# Minibinder replacements against the tail completion protein

The target is the tail completion protein: MHKAIVIRNAIISSLEPLETAGTVKEITKGARHSHDYPSISVLIGPDDVANKNSAFINWELTVYTDITISSTDEDVDALAQNVRKEIHKALMADYTLGLDFVTEIDPIGQQEPKRSDDSDLYNSVTSVAWLVKYRTNVADPSL

Starting binder: SELVRRLREIARELDALDREFKRTGRLDFEEFERLNKEFVAVFRRLMREDPEAAVELWQAALDIAEERDDDGRPPYGVLDEAWRRIQQ

Backbone model:
């Protein structure tokens, strides 16, 4: 769990330029309070053990970047795909996330968007999945 | 939920393996791998059947793990504590 938290925080840090540039208004951890849109929420799942050797345990972590749009523009899919493009560029610019125990981050794909309307706004959540491959030392099984 | 109960049971067993490893330097890796794979499978099932509960439980677990890391405490009993917070 500890390494997964470090990975989540590194992903958030890699996406901070998108907030600075105004591509999104907010980047949050998980499904926590988002007040400004577009927003990105970063949620990590549990680790999956891929294999080990005498020195390392190799892990695979699925990470979700959830893009939330709430807009007067009805074309929320286009807005979400622009944010997805920028997320992809930011994460692939440093595919080790600046972490010496991370081998790579790879795109997996996009889930079907969830959409709703209220009286004034068009809303969507688009979940984009990533796979993070990383290692831990067999001599230190702390997670 | 039966799935939440099973996740908590597996987490306790994983904690026990880590404690034994820290005490002896020995890890039963086959059991560790088995428990880890079962945990992921049960969590994925919870995500399908009750995604709100899965997200809430796991987000609480991540928060507690971050608190433990900040305090230098080992990450034992995290899922049980996460469940207690949700039920408040």
């Amino acid at each position: 769990m500890h390494k997964a938290i470090v990975i989540r925080n590194a992903i958030i840090s890699s996406l901070e330029p998108l907030e600075t540039a105004g591509t999104v208004k907010e980047i949050t951890k998980g499904a926590r309070h988002s007040h400004d849109y577009p927003s990105i929420s970063v949620l990590i799942g549990p680790d999956d053990v891929a294999n080990k050797n005498s020195a390392f345990i190799n892990w695979e972590l699925t990470v979700y970047t959830d893009i939330t749009i709430s807009s007067t523009d009805e074309d929320v899919d286009a807005l979400a795909q622009n944010v997805r493009k920028e997320i992809h560029k930011a994460l692939m610019a440093d595919y080790t996330l600046g972490l010496d125990f991370v081998t790579e981050i790879d795109p997996i794909g996009q889930q079907e968007p969830k959409r709703s309307d209220d009286s004034d706004l068009y809303n969507s959540v688009t979940s984009v999945a990533w796979l993070v491959k990383y290692r831990t030392n067999v001599a230190d099984p702390s997670l | 939920s039966e799935l939440v109960r099973r996740l908590r049971e597996i987490a306790r067993e994983l904690d026990a393996l880590d404690r034994e490893f820290k005490r002896t330097g020995r890890l039963d890796f086959e059991e560790f791998e088995r428990l880890n794979k079962e945990f992921v499978a049960v969590f994925r099932r919870l995500m399908r059947e009750d995604p709100e509960a899965a997200v809430e439980l796991w987000q609480a677990a991540l928060d507690i793990a971050e608190e433990r890391d900040d305090d230098g405490r080992p990450p034992y009993g995290v899922l049980d504590e996460a469940w207690r917070r949700i039920q408040q």

All structures and outcomes here are computed predictions, and none has been checked by experiment.

## Helix 1 and the start of helix 3

The first mutant is F21Y+V55R. In the starting binder, Phe21 rests against target Pro141, while Val55 only grazes target Ala31 and Leu43. The change seems to help predicted binding greatly.

Tyr21 keeps the proline contact and adds a hydrogen bond to the backbone of target Ala139. Arg55 lies against target Leu43, forms a salt bridge with target Asp66 and hydrogen-bonds to target Gln111 and Ser127. Both replacements reach polar groups that the old side chains could not bond with, which probably explains the gain, though their shares cannot be separated. This mutant becomes the template, the design on which further replacements are made.

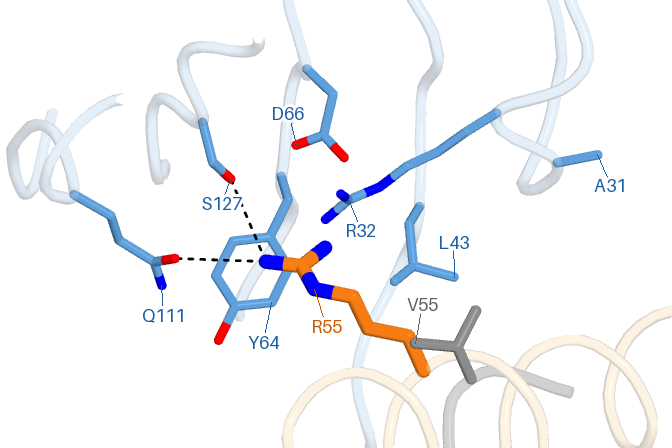
V55R, with the old side chain in gray, the new one in orange, and target residues including Leu43, Asp66, Gln111 and Ser127 in blue. Dashes in these pictures mark polar contacts in a single prediction; the discussion ignores those that don't recur across predictions.

In K22Y+F39W, binder Lys22 has no lasting target partner, and Phe39 sits against target Pro46. Next to the template, this mutant is predicted to bind far worse. It cannot be placed reliably on the target, so its contacts are unknown. Tryptophan may be too bulky beside the proline.

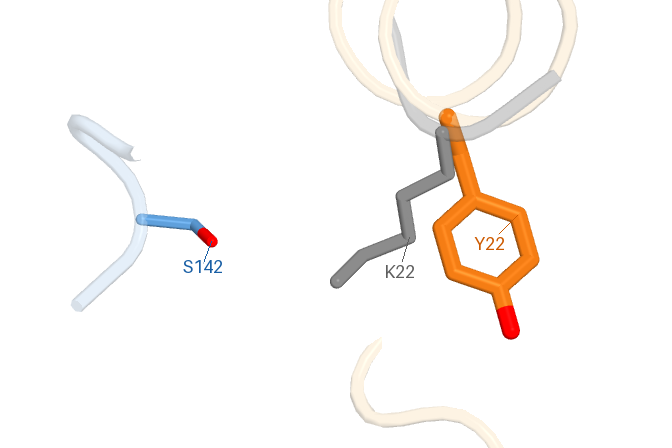
K22Y overlaid on the template's pose, near target Ser142.

## Where helices 2 and 3 meet the target

F39W+L62I replaces binder Phe39, on target Pro46, and Leu62, on target Ile44. Think of it as a large downgrade to predicted binding. Again no dependable pose emerges. Two losses with Trp39 make it a suspect, although the β-branched isoleucine could also fit helix 3 poorly.

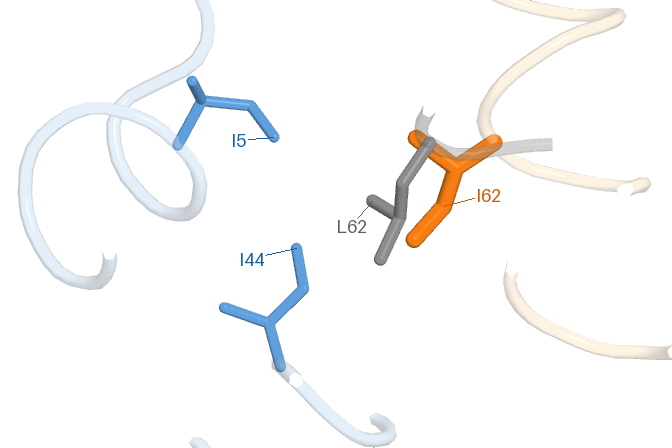
L62I beside target Ile5 and Ile44.

F43A+Y76E alters binder Phe43, which also covers target Pro46, and Tyr76, which skims target Asp47. The change seems to hurt modelled binding badly, and the binder's placement becomes uncertain. Alanine probably leaves the proline ring less covered, while glutamate may be repelled by the aspartate.

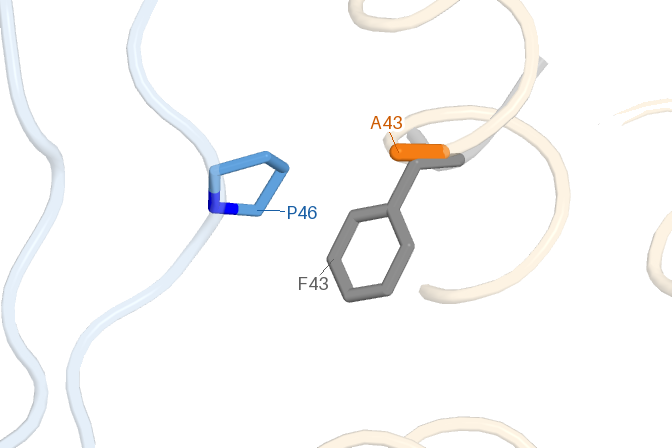
F43A overlaid on the template's pose, with target Pro46.

E66D+D69E preserves both charges. Binder Glu66 lies along target Ile5 and forms salt bridges with target Arg8 and Lys29, while Asp69 just reaches target Met1. Compared with the template, the mutant is expected to bind far worse. It has no trustworthy pose to inspect, but the shorter aspartate may be unable to reach both basic partners.

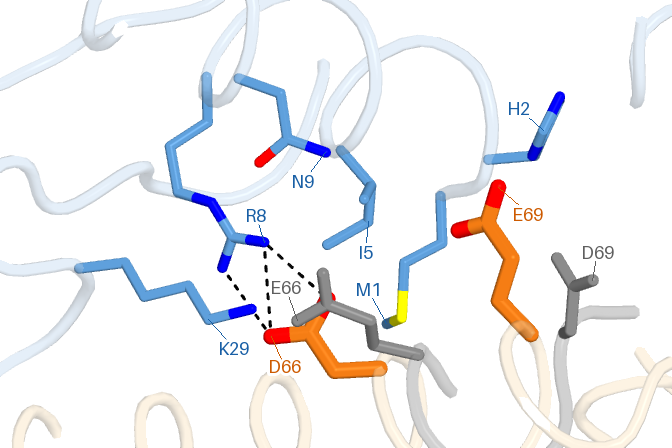
E66D+D69E with target residues including Met1, Ile5, Arg8 and Lys29.

F32Y+V40Y puts tyrosines in place of binder Phe32, which meets target Trp59, and Val40, which meets target Pro46 and Asp48. This amounts to a major downgrade in predicted binding. The pose shifts, leaving Tyr32 with only a glancing touch on the tryptophan and Tyr40 against the aspartate alone. The added bulk may push helix 2 out of position.

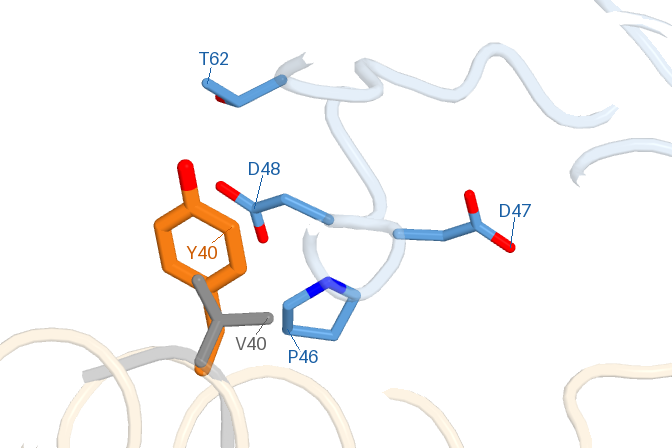
V40Y among target Pro46, Asp47, Asp48 and Thr62.

R55T+E66Q neutralizes two charges on helix 3: Arg55, paired with target Asp66, and Glu66, paired with target Arg8 and Lys29. The change appears to hurt predicted binding severely. No bound arrangement is well defined. Neither new side chain can form a salt bridge, and threonine may also be too short to cover target Leu43, but which loss matters is unresolved.

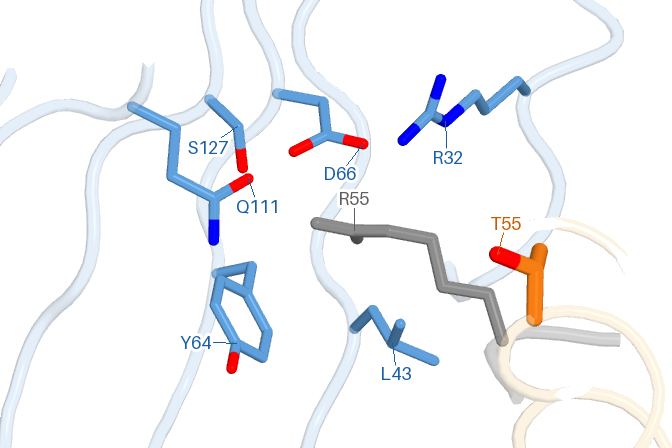
R55T overlaid on the template's pose, with target residues including Leu43, Asp66, Gln111 and Ser127.

## Helix 2 and the region around the helix 3–4 loop

In F29Y+R73K, binder Phe29 starts against target Lys52 and Ile57, and Arg73 brushes target His2 and Ser142. Next to the template, the mutant's computed binding is far weaker.

Tyr29 keeps the lysine contact but loses the isoleucine, and Lys73 settles against target Leu143. New hydrogen bonds, from binder Arg44 to target Thr62 and from the binder's Met47 backbone to target Gln111, do not compensate. The tyrosine hydroxyl may suit the nonpolar isoleucine poorly.

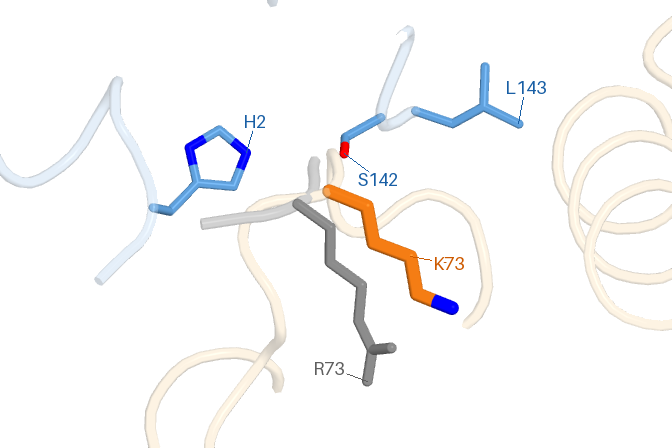
R73K near target His2, Ser142 and Leu143.

F29A+V40E removes the binder's ring from target Lys52 and Ile57 and replaces the valine beside target Pro46 and Asp48. Think of it as a steep downgrade to expected binding, with no reliable pose. Likely causes are the lost hydrophobic cover and a new negative charge facing the aspartate.

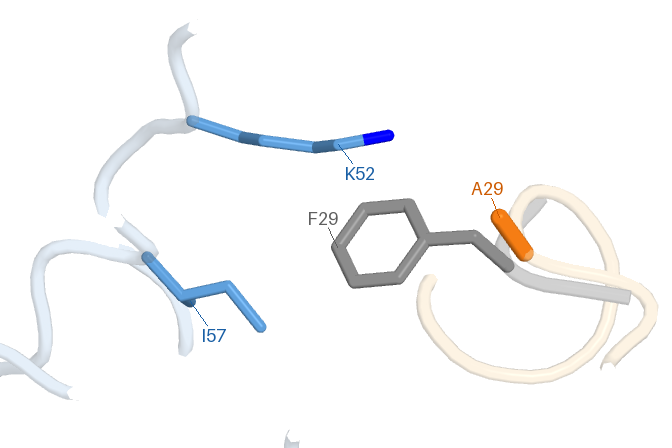
F29A overlaid on the template's pose, with target Lys52 and Ile57.

A65L+V78N changes binder Ala65, which hardly reaches target Ile5, and Val78, which has no persistent target contact. The change seems to help predicted binding.

Leu65 now leans on target His2, while Asn78 still lacks a steady partner. Elsewhere, binder Asp18 meets target Leu143, and Tyr21 gains a hydrogen bond to the backbone of target Asp140. Leucine plausibly fills space that alanine leaves open, though an indirect effect of Asn78 is possible. Both replacements join the template.

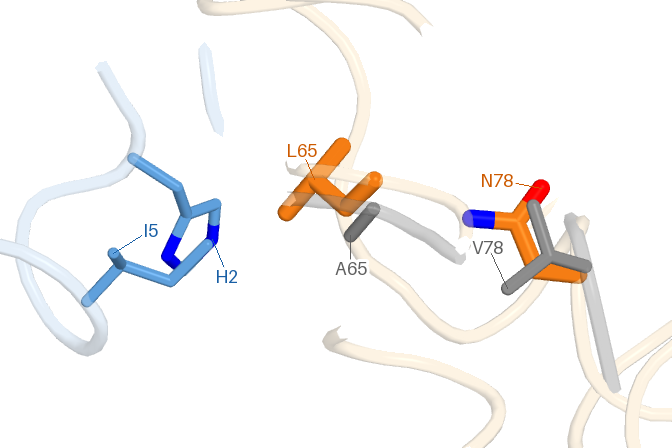
A65L+V78N with target His2 and Ile5.

N36M+R44M replaces two polar residues on helix 2. Asn36 hydrogen-bonds to the backbone of target Asp47 and Val49, and Arg44 forms a salt bridge with target Asp48. Relative to the template, the mutant is predicted to bind much worse. Its position on the target is unresolved, probably because methionine can reproduce neither interaction.

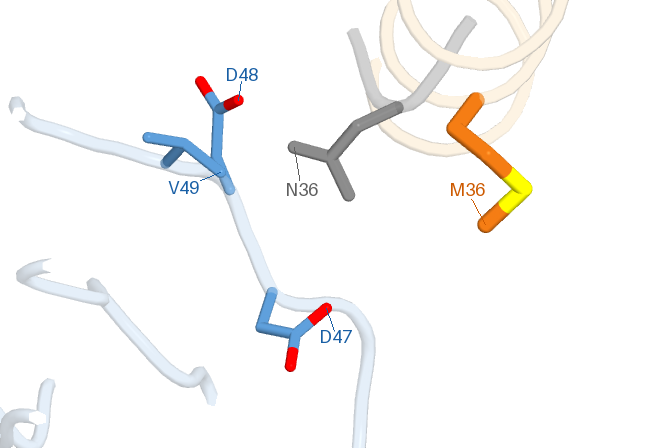
N36M beside target Asp47, Asp48 and Val49.

E33D+E66K shortens binder Glu33, in faint contact with target Val49, and reverses the charge of Glu66, the partner of target Arg8 and Lys29. Count it as a large downgrade to modelled binding. No convincing pose remains, and repulsion between the new lysine and those basic residues is a likely cause. Aspartate, glutamine and lysine at binder position 66 all accompany large losses, though always with a second replacement.

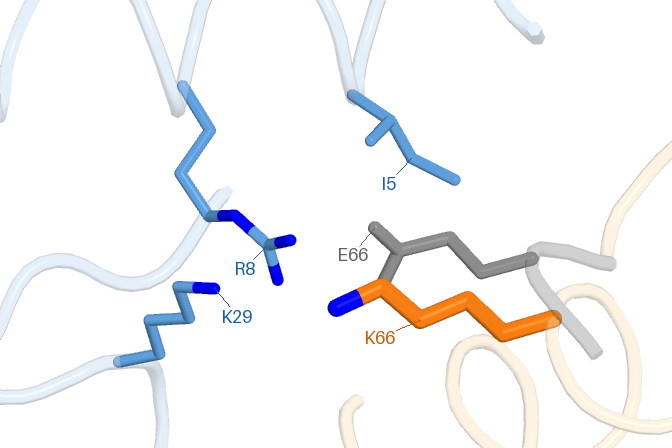
E66K with target Ile5, Arg8 and Lys29.

In R55H+R73L, binder Arg55 starts in contact with target Leu43, Asp66 and Ser127, and Arg73 lightly touches target His2. The change appears to help computed binding.

His55 gives up the salt bridge and hydrogen bond and nestles against target Leu43 and Tyr64. Leu73 meets target Trp59 and Pro141, and its backbone hydrogen-bonds to target His2. Binder Gln59 gains a hydrogen bond to the backbone of target Ile44, and binder Asp71 and Pro74 reach target Ser142 and Asp47, respectively. Contacts with target Asp140 and Leu143 are lost.

A closer, more hydrophobic fit of the loop may outweigh these losses, and the salt bridge appears dispensable in this setting. Both replacements enter the template.

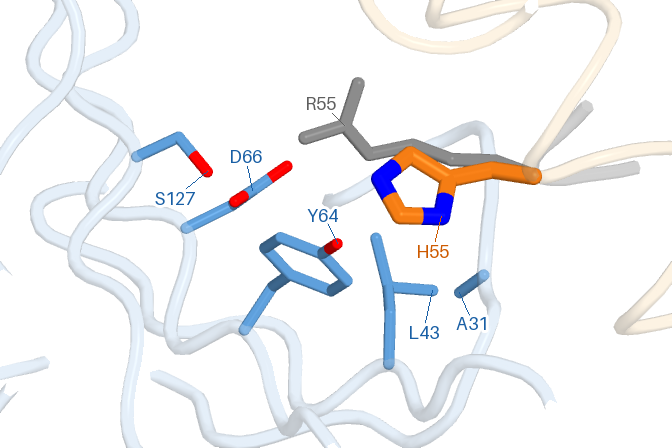
R55H with target residues including Leu43, Tyr64, Asp66 and Ser127.

## The target's exposed backbone and its surroundings

Y21T+L65R replaces binder Leu65, on target His2, and Tyr21, which now bonds to the backbone of target Val138 while covering target Pro141. Next to the template, the mutant is expected to bind far worse. It has no credible placement. Threonine probably lacks tyrosine's reach, and arginine may fit leucine's niche poorly.

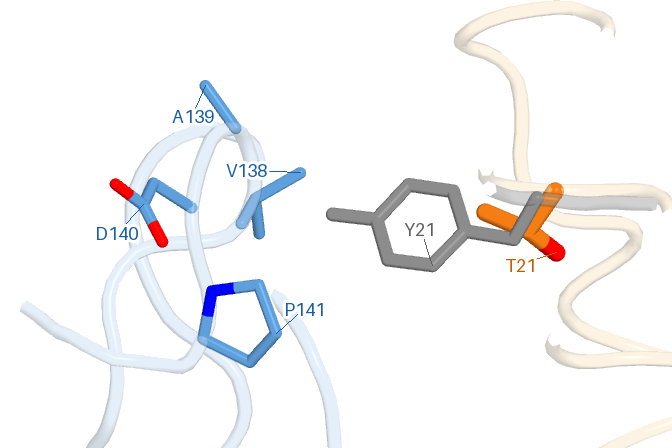
Y21T overlaid on the template's pose, with target Val138 through Pro141.

N36A+W58M alters two backbone-binding residues. Binder Asn36 bonds to target Asp47 and Val49, while Trp58 bonds to target Gly45 and lies across it and target Pro46. Think of the pair as a severe downgrade to predicted binding.

Ala36 only grazes target Asp47 and Asp48, and Met58 touches target Gly45 without a hydrogen bond. Binder Lys37, Arg44 and Gln59 also lose polar contacts, although binder Asp71 gains one with the backbone of target His2. The original amide and indole may help hold their neighbors in register.

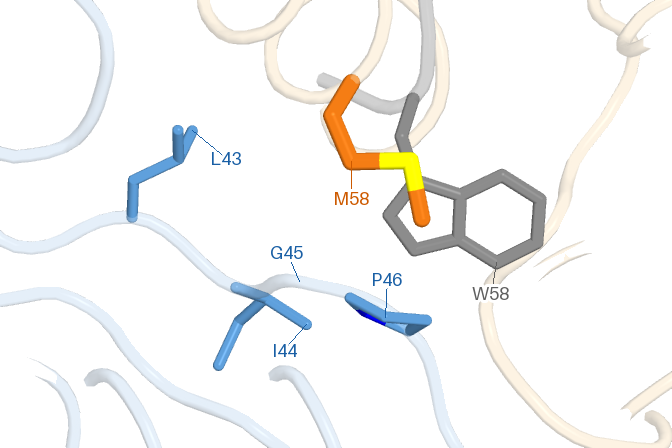
W58M alongside target Leu43, Ile44, Gly45 and Pro46.

E56L+D70Q changes binder Glu56, which has no regular target partner, and Asp70, which brushes target Met1 and His2. The change seems to do almost nothing to predicted binding. Leu56 reaches target Ala31, Gln70 skims target His2, and binder Leu65 adds a contact with target Ile5. These additions may be too peripheral to matter, and the template stays as it is.

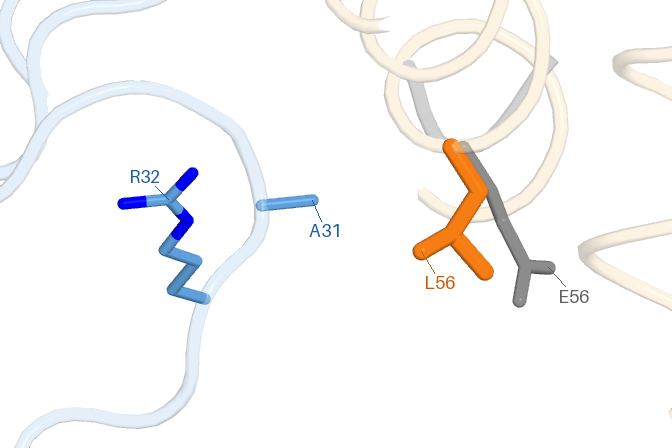
E56L near target Ala31 and Arg32.

In Q59N+L65Q, binder Gln59 starts against target Gly30 and Leu43, bonded to the backbone of target Ile44, and Leu65 rests on target His2. Compared with the template, the mutant is predicted to bind far worse.

Asn59 loses the hydrogen bond and scarcely reaches target Leu43 and Ile44, while Gln65 keeps the histidine contact. Binder Leu62 leaves target Ile5, although Trp58 gains target Ile44 and Asp71 bonds to the backbone of target Met1. Asparagine is probably too short, and the added polarity at binder position 65 may contribute.

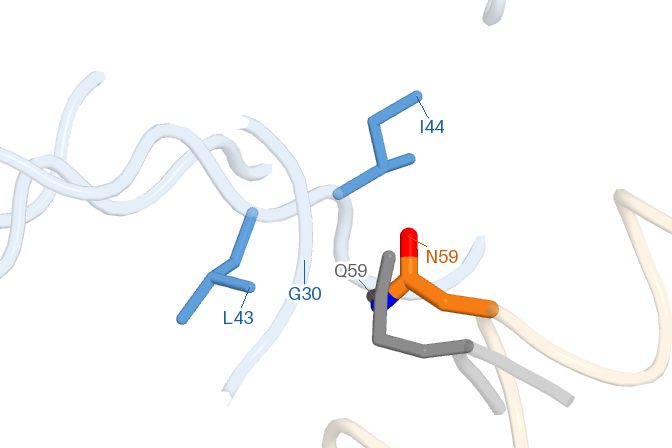
Q59N with target Gly30, Leu43 and Ile44.

N36S+K37R replaces binder Asn36, bonded to the backbone of target Asp47 and Val49, and Lys37, which pairs with target Asp48 and bonds to the same valine's backbone. It is a large downgrade to computed binding.

Ser36 keeps only the valine hydrogen bond. Arg37 bonds to the backbone of target Val49 and Ala50, and both new residues touch target Asp48, but binder positions 37 and 44 lose their salt bridges to it. Binder Arg44 turns to target Thr62 and Val40 regains target Pro46, while binder Tyr21 and Gln59 lose their bonds to the target backbone. This stretch probably needs precise geometry as well as polarity.

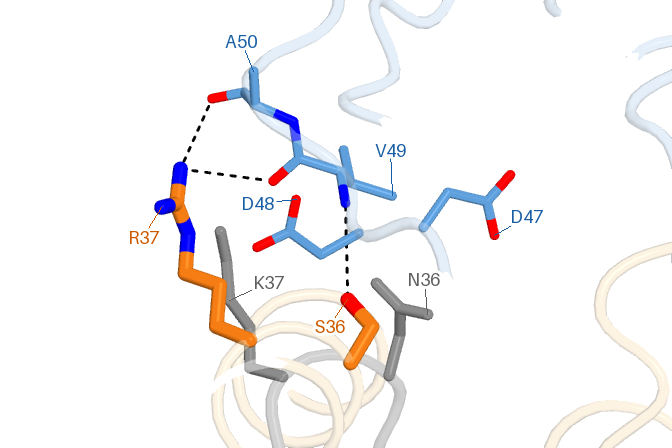
N36S+K37R beside target Asp47, Asp48, Val49 and Ala50.

## The whole interface

The best design is the template left by R55H+R73L. It carries F21Y+V55H+A65L+R73L+V78N relative to the start and is predicted to bind far better, with a confidently modelled interface.

Final binder: SELVRRLREIARELDALDREYKRTGRLDFEEFERLNKEFVAVFRRLMREDPEAAHELWQAALDILEERDDDGLPPYGNLDEAWRRIQQ

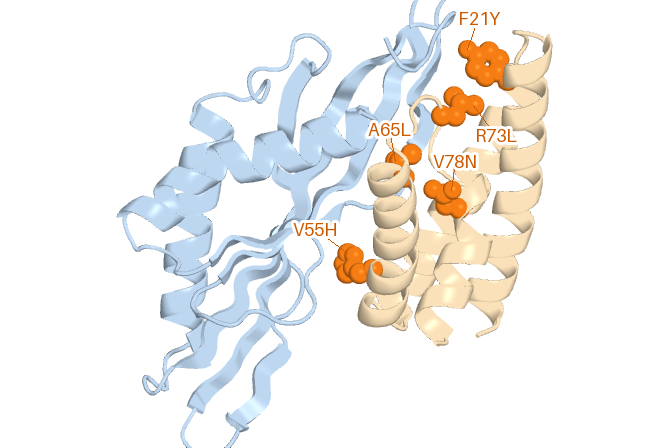
The final complex, with the target in pale blue, the binder in pale orange, and side chains that differ from the start as orange spheres.

Because replacements come in pairs, preferences at single positions are inferences. The predictions favor side chains that hydrogen-bond to the target backbone from Ile44 to Val49, namely binder Asn36, Lys37, Trp58 and Gln59, with Tyr21 doing the same near target Pro141. They also favor matched charges: binder Glu66 facing target Arg8 and Lys29, and binder Lys37 and Arg44 facing target Asp48.

Around these, the favored binder has phenylalanines at 29, 32, 39 and 43 to cover target Ile57, Trp59 and Pro46, and leucines at 62, 65 and 73. Binder position 55 accepts arginine or histidine against target Leu43, while 56 and 70 appear tolerant.

The predictions argue against enlarging or stripping away the nonpolar side chains of helix 2, shortening the backbone-binding residues, placing an acid beside target Asp48, or changing the length or charge of binder Glu66.